Side-chain edits to a minibinder against a bacterial transferase

The target was a bacterial transferase, possibly a single domain of it.

Target sequence: MRDIIILGAGGLARETAFLIDEINRHSATWTILGFADADERSLGAQIGKHKIICTEDSLLEMKVAAAIGIGDPKTLAKITARLQDRPNVSFPNLVHPNVVWDRERIEMGEGNIVCAGSIFTTDIRIGSFNFFNLNCTYGHDIRIASHCVFNPGINLSGGVEIGSRCLIGTGATILQYLTIGDDVTVGAGSVVTKSVASGTTVIGIPAKPLAPKDERA

Starting binder, 66 residues: SNYLSDEEFQVLLAEASYIFDNNYSPSSDPDDFLELVEDKFGEYIDFDDLTDDQREAIEEEAERVR

Predicted structure:
Amino acid sequence: MRDIIILGAGGLARETAFLIDEINRHSATWTILGFADADERSLGAQIGKHKIICTEDSLLEMKVAAAIGIGDPKTLAKITARLQDRPNVSFPNLVHPNVVWDRERIEMGEGNIVCAGSIFTTDIRIGSFNFFNLNCTYGHDIRIASHCVFNPGINLSGGVEIGSRCLIGTGATILQYLTIGDDVTVGAGSVVTKSVASGTTVIGIPAKPLAPKDERA
Amino acid sequence: SNYLSDEEFQVLLAEASYIFDNNYSPSSDPDDFLELVEDKFGEYIDFDDLTDDQREAIEEEAERVR
Repeated sequence: MRDIIILGAGGLARETAFLIDEINRHSATWTILGFADADERSLGAQIGKHKIICTEDSLLEMKVAAAIGIGDPKTLAKITARLQDRPNVSFPNLVHPNVVWDRERIEMGEGNIVCAGSIFTTDIRIGSFNFFNLNCTYGHDIRIASHCVFNPGINLSGGVEIGSRCLIGTGATILQYLTIGDDVTVGAGSVVTKSVASGTTVIGIPAKPLAPKDERA
Repeated sequence: SNYLSDEEFQVLLAEASYIFDNNYSPSSDPDDFLELVEDKFGEYIDFDDLTDDQREAIEEEAERVR
């Protein structure tokens, strides 16, 4: 069994612990040492069956696997920039045993977390440090960069390309062959029918860009 | 326009709440939630022009995450 620490102390970190428990039930693989948090004041706090045992900086001195249970794209990017190139810390992909996918035709980087109920089809390329939450579908020929958070219940149609640091809200749908830039937020329940420029927040059915408060008149 | 529609506001608040619940530690407090809302969506939300219902919704959500 290999030792693993979960970065984060919120709901997604607890869901990551549950994911690892499910992996272990299928094939005993991981020993969860506990959680890491940025705030020293939280050390020793009980989270389910585990505790916050260290800070993120402590990982720099440890030889351990790490799972980043954080659902904020900017925070994912910041943490990984500090830790990714350290030879002492590894970032396994954690995939729920019931995920349906054409594994031999999917490329996936490192540090991705793929929760229960997800369906990946074929000819998909995925970068690193993405969080694929519960019950999502991913069509053929999808390209996803890195540090994205896909909240529960989303549907990505075939041929969609998504940049880095995107947040795709609960229940959102993105239609086929669209390009989503970097740093995009798609609001919960939205249906995206047109490509979305980097740095944009879109919401609604059909999804439309929100105008910044200074530009509304 | 100095306001978001109620629907737009509720989506942004829900996204902020989801991010907060998913990421913040037991030591987080209501001010951390308010900072998150401003950091993520301050470009879109005019805090000086919130309706009473919108202000109450943000305050209630900030207290809930304690």

All structures and effects on binding described here were predicted by computer, not measured.

1. The edit S1→F was expected to leave affinity essentially unchanged. At the binder's N-terminus, S1 had rested against target R216 and shared a main-chain hydrogen bond with it. Phenylalanine made no lasting contact with the target, which suggested that the original interaction contributed little. The starting sequence remained the best design so far.

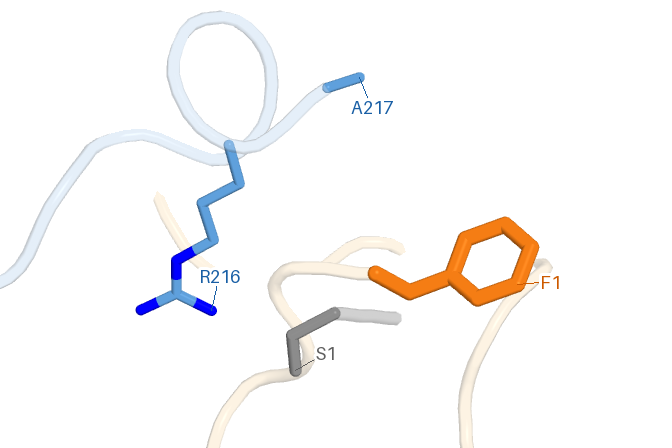
The S1→F edit beside target R216 and A217, with the old side chain in gray, the new one in orange and target residues in blue. Throughout, dashed lines are the polar contacts of just the one model drawn; the description keeps to bonds found in a majority of the models.

2. For E15→K + E43→L, a large reduction in affinity was expected. In the binder's first helix, E15 had lain against target G187 and hydrogen-bonded to the backbone of A188. In the second helix, E43 had touched target P212 and paired its main chain with that of K213. The mutant could not be placed reliably on the target. Lysine cannot accept a hydrogen bond from a backbone NH as glutamate can, which offered one explanation, but neither edit was tested alone. Both were dropped.

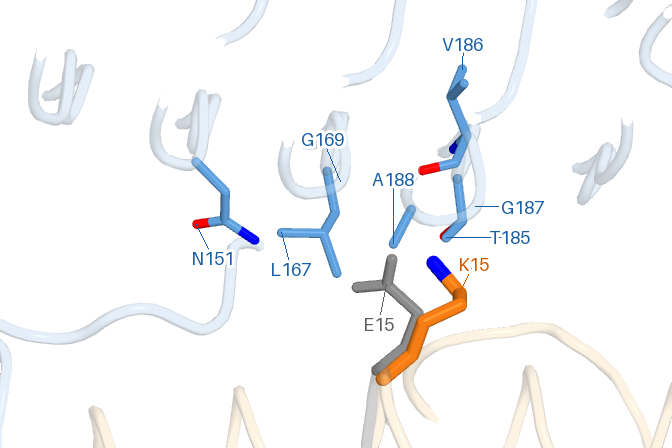
The E15→K edit, with nearby target residues including L167, G187 and A188.

3. L12→F was expected to reduce affinity and was not kept. Binder L12, in the first helix, had made a nonpolar contact with target L210. With phenylalanine there, the binding mode became uncertain. Both side chains are hydrophobic, so the likelier problem was the size and flat shape of the ring.

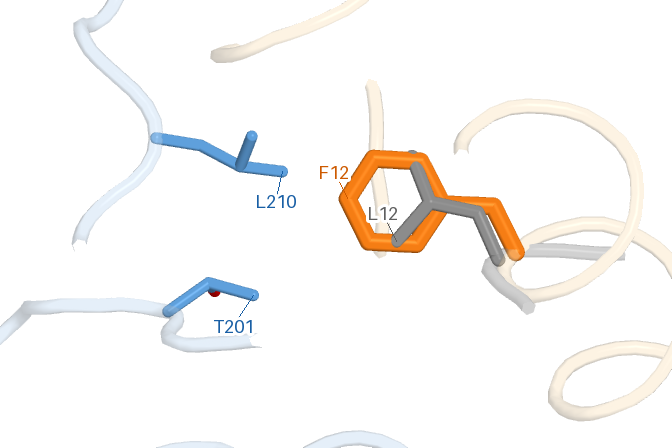
The L12→F edit near target T201 and L210.

4. Expected affinity stayed about level with Y18→K. The tyrosine, in the binder's first helix, had covered target N151 and P152, whereas lysine reached only N151. Elsewhere, binder E8 lost touch with target I203, and binder Y44 gave up its contact with P212 and its backbone hydrogen bond to R216. An aromatic ring thus appeared unnecessary at position 18, but lysine offered no advantage and was not adopted.

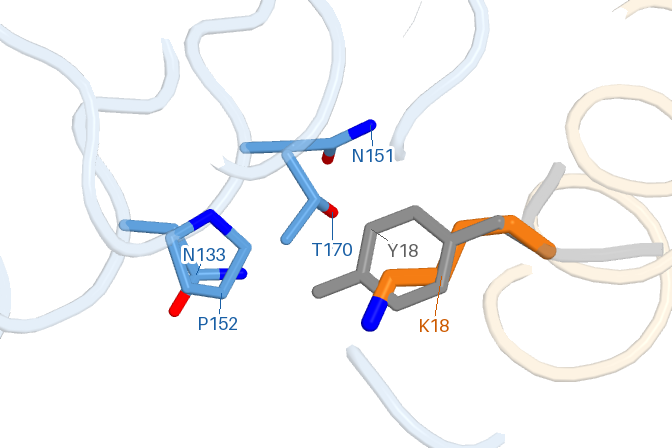
The Y18→K edit among target N133, N151, P152 and T170.

5. The pair S1→E + G42→N made no appreciable difference to expected affinity. Like phenylalanine before it, glutamate at binder position 1 did not hold on to target R216, despite the opposite charges. In the second helix, binder N42 kept the glycine's backbone hydrogen bond to target K213 and added a side-chain bond to the same residue, while binder Y44 lost its backbone bond to R216. Gains and losses may have cancelled, or all may have been minor. The starting sequence stayed in place.

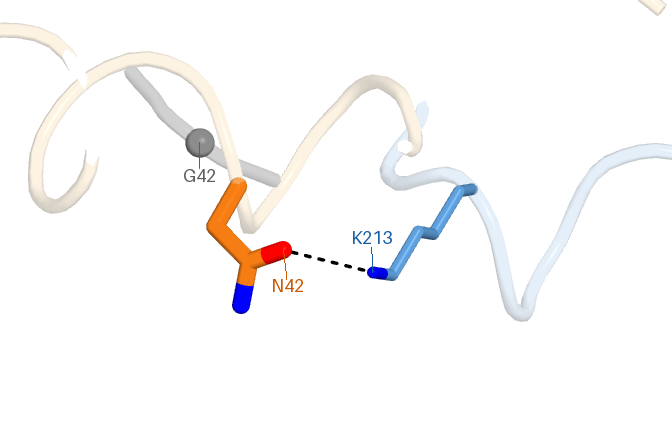
The G42→N edit next to target K213.

6. N23→D was expected to enhance affinity. At the end of the binder's first helix, N23 had nestled against target I70 and G71 and hydrogen-bonded to the backbone of G71. Aspartate preserved these interactions and also bonded to the backbone of target D72. It has nearly the shape of asparagine, but both tips of its side chain accept hydrogen bonds, which probably suited the NH groups of this loop even with an acidic target residue so close. Binder S27 lost its hydrogen bond to target D39. This mutant became the best design so far.

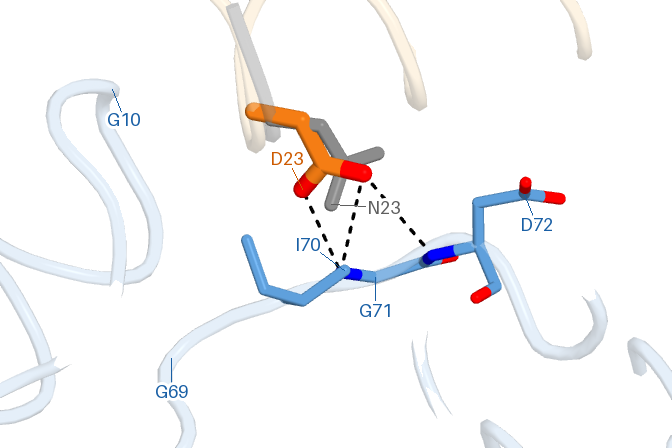
The N23→D edit at the target loop containing G69, I70, G71 and D72.

7. Added to the D23 design, L12→Y + E43→L was expected to reduce affinity sharply. Binder L12 had been sitting against target I203 and L210, and binder E43 had kept its main-chain bond to K213. No dependable arrangement of the complex emerged for the mutant, and it was discarded. The tyrosine echoed the earlier difficulty with a ring at position 12, but L43 had also been present in mutant 2, so either edit, or both, could have been responsible.

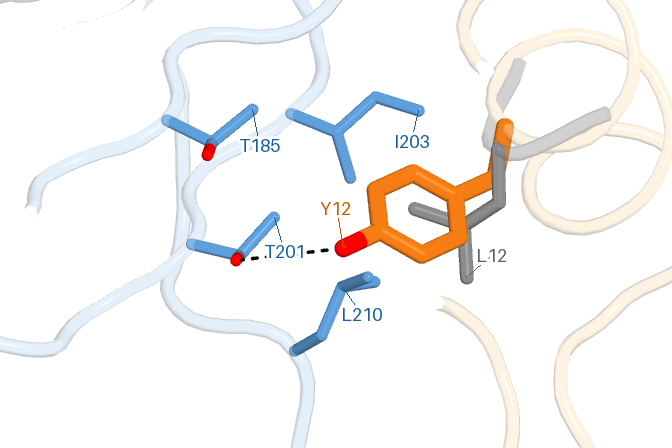
The L12→Y edit near target T185, T201, I203 and L210.

8. E43→D had little effect on expected affinity and was not carried forward. Binder position 43 made the same main-chain hydrogen bond to target K213 with either residue. Such a bond does not depend directly on side-chain length, which probably explained why the shorter acid was tolerated. The mutant left open whether the negative charge mattered.

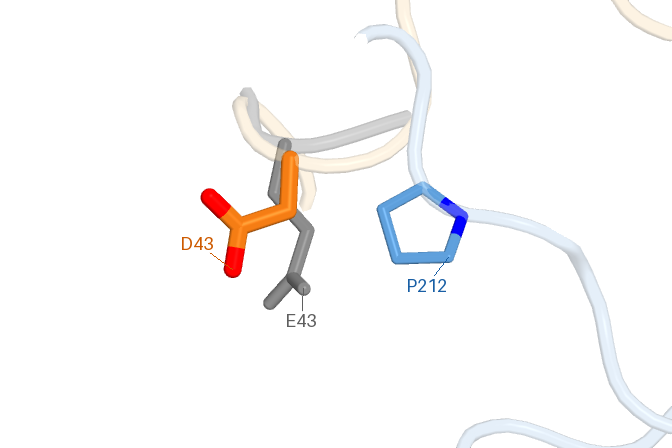
The E43→D edit beside target P212.

9. A reduction in affinity was expected from L4→F. In the binder's N-terminal loop, L4 had leaned on target L210. Phenylalanine lay against target R216 instead, and binder E43 regained contact with P212. A ring can interact favorably with arginine, but here that seemed a poor exchange for the fit between leucines. L4 was retained.

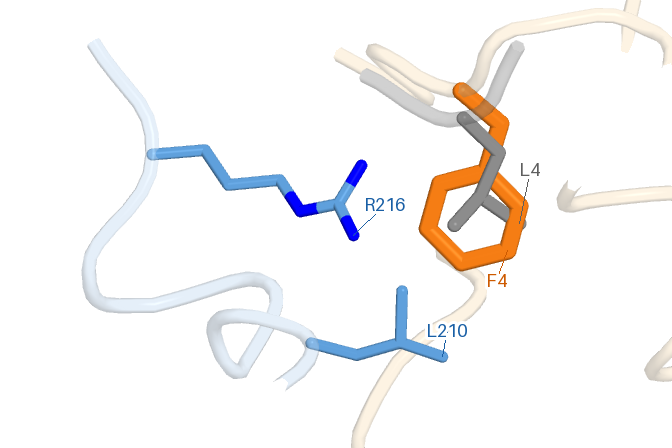
The L4→F edit with target L210 and R216.

10. L12→F, this time on the D23 design, was expected to reduce affinity greatly. Where binder L12 had met target I203 and L210, phenylalanine found no stable contact, and the return of binder E43 to target P212 did not compensate. With no accompanying edit, this mutant strengthened the inference that the site accommodated a branched aliphatic side chain better than a ring. Leucine stayed.

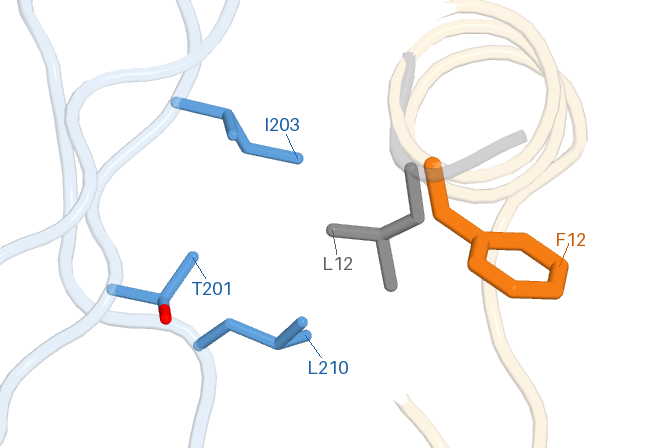
The L12→F edit near target T201, I203 and L210.

11. With Y3→L, affinity was expected to remain much the same. Tyrosine and leucine at this position in the binder's N-terminal loop both only grazed target R216, and binder E43 again picked up contact with P212. Exchanging one bulky side chain for another at the edge of the interface apparently mattered little, and the D23 design remained the best design so far.

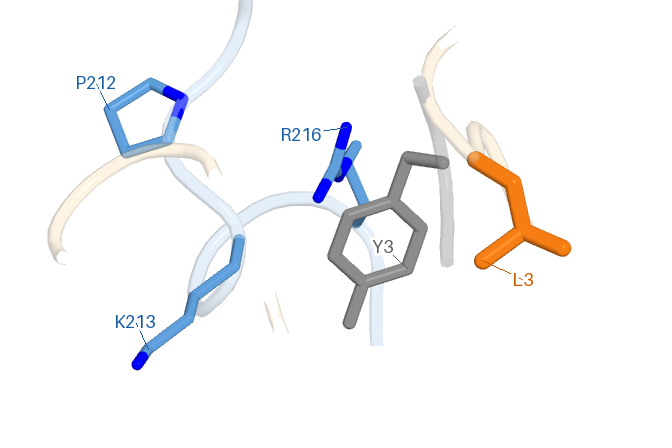
The Y3→L edit near target P212, K213 and R216.

12. Y3→S + Y18→E was expected to enhance affinity. Binder S3 formed a backbone hydrogen bond to target R216, which the tyrosine had only brushed. Binder E18 replaced the ring's packing against target N151 and P152 with hydrogen bonds to N151 and T170, polar partners well suited to a carboxylate. Salt bridges also appeared from binder E8 to target R216 and from binder D32 to target R41. Binder S27 reached target S42, while binder V11 left G187. The benefit could not be assigned to either edit alone, and both were carried forward with D23 as the best design so far.

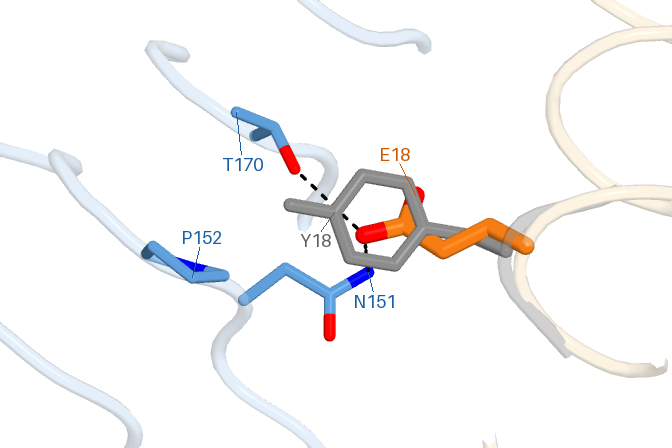
The Y18→E edit with target N151, P152 and T170.

13. E18→I produced no clear change in expected affinity. Isoleucine could not make the glutamate's hydrogen bonds and merely skimmed target N151 and T170. Nonpolar contacts formed from binder L4, V11 and L12 to target L210, G187 and I203, respectively. Meanwhile the binder lost the E8 salt bridge to R216, the E15 contact with L167 and the S27 contact with S42. The hydrogen bonds at position 18 therefore seemed dispensable, or at least replaceable by packing elsewhere. E18 was kept.

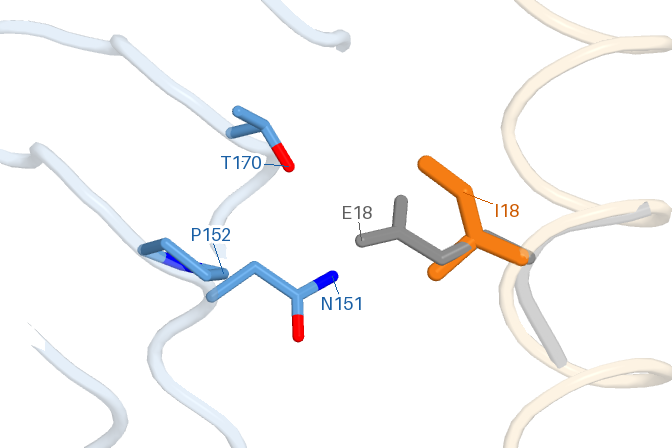
The E18→I edit with target N151, P152 and T170.

14. A steep fall in affinity was expected for L12→D, and the edit was rejected. Binder L12 had rested on target L210, which the shorter aspartate hardly reached. The binder also lost contacts from E8, I19 and S27 to target R216, D72 and S42, although P26 and E43 gained contacts with target I47 and P212. A charge beside a hydrophobic patch sheds water with little in return, a likely source of the penalty. Taken with the aromatic mutants, this suggested that position 12 needed both nonpolar character and the right shape.

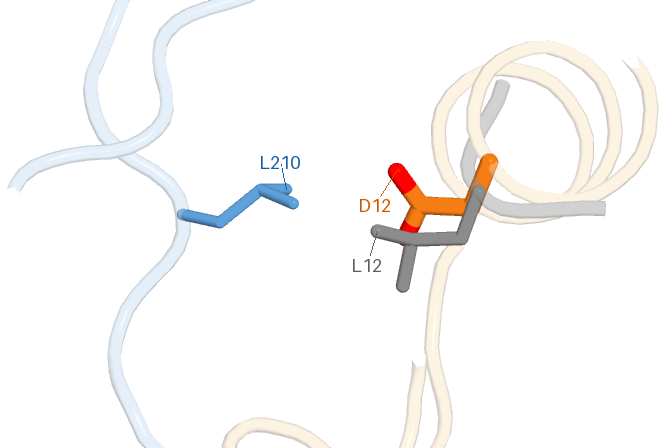
The L12→D edit beside target L210.

15. The edit Y24→K was expected to enhance affinity. In the loop after the binder's first helix, Y24 had made only glancing contact with target A9 and G10. K24 formed a main-chain hydrogen bond with G10. No salt bridge from the lysine was seen, so removing the ring may simply have let the backbones approach each other. Binder L4 settled on target L210, and binder V11 and E15 on G187. The binder lost the E8 salt bridge to R216, the E15 contact with L167 and the E18 bond to N151. K24 was incorporated into the best design so far.

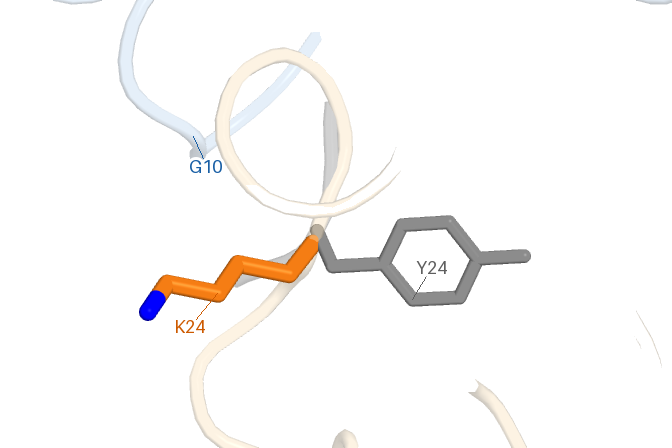
The Y24→K edit next to target G10.

16. S5→E was expected neither to enhance nor to reduce affinity noticeably. Neither serine nor glutamate at this position in the binder's N-terminal loop engaged the target consistently, so the added charge presumably had no partner there. S5 was retained.

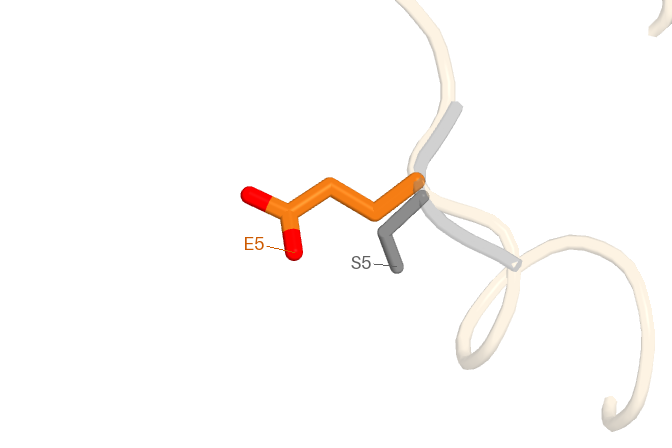
The S5→E edit, with no target residue close enough to be drawn.

The best design overall was mutant 15, which carried Y3→S + Y18→E + N23→D + Y24→K. Its expected affinity was far higher than that of the starting binder, and its interface was predicted with confidence.

Final sequence: SNSLSDEEFQVLLAEASEIFDNDKSPSSDPDDFLELVEDKFGEYIDFDDLTDDQREAIEEEAERVR

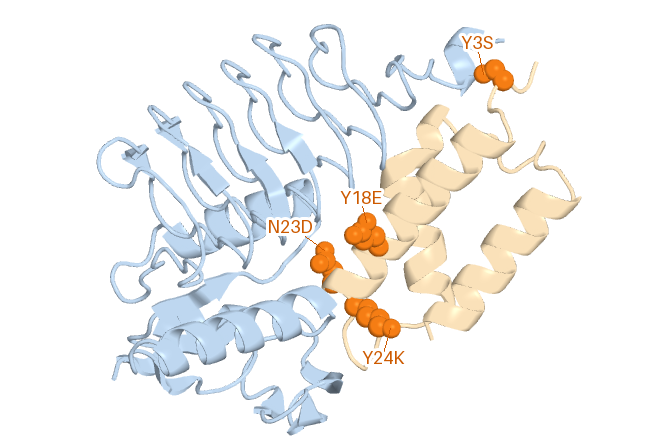
The final complex, with the target in pale blue, the binder in pale orange and side chains that differ from the start shown as orange spheres.

The predictions favored a binder that combined close aliphatic packing with hydrogen bonds to the target's exposed backbone. Binder L4, E8 and L12 gathered around target L210, while V11 covered G187 and I203. Leucine was preferred at position 4 over phenylalanine, and at position 12 over phenylalanine and aspartate. Along the first helix, binder E15 bonded to the backbone of target A188 and I19 lay against D72 and L167. Position 23 was better served by aspartate, facing the backbone of target G71 and D72. Binder residues 21, 22 and 24 paired their main chain with target G10, G11 and L12, with lysine preferred to tyrosine at 24.

Other contacts in the final model were tested lightly or not at all. Binder P26 sat against target S42, A45 and I52, S27 bonded to D39, and K40 formed a salt bridge with D72. Binder residues 42 and 43 held target K213 through their backbone, and Y44 bonded to T201 while lying across L210, A211 and P212. Binder positions 1, 5 and 18 tolerated varied chemistry, although S3 and E18 were favored as a pair. The predictions argued against rings or an acid at position 12 and a ring at position 4. They also called for caution with K15, Y12 and L43 in the binder, which appeared only in double mutants expected to bind far more weakly.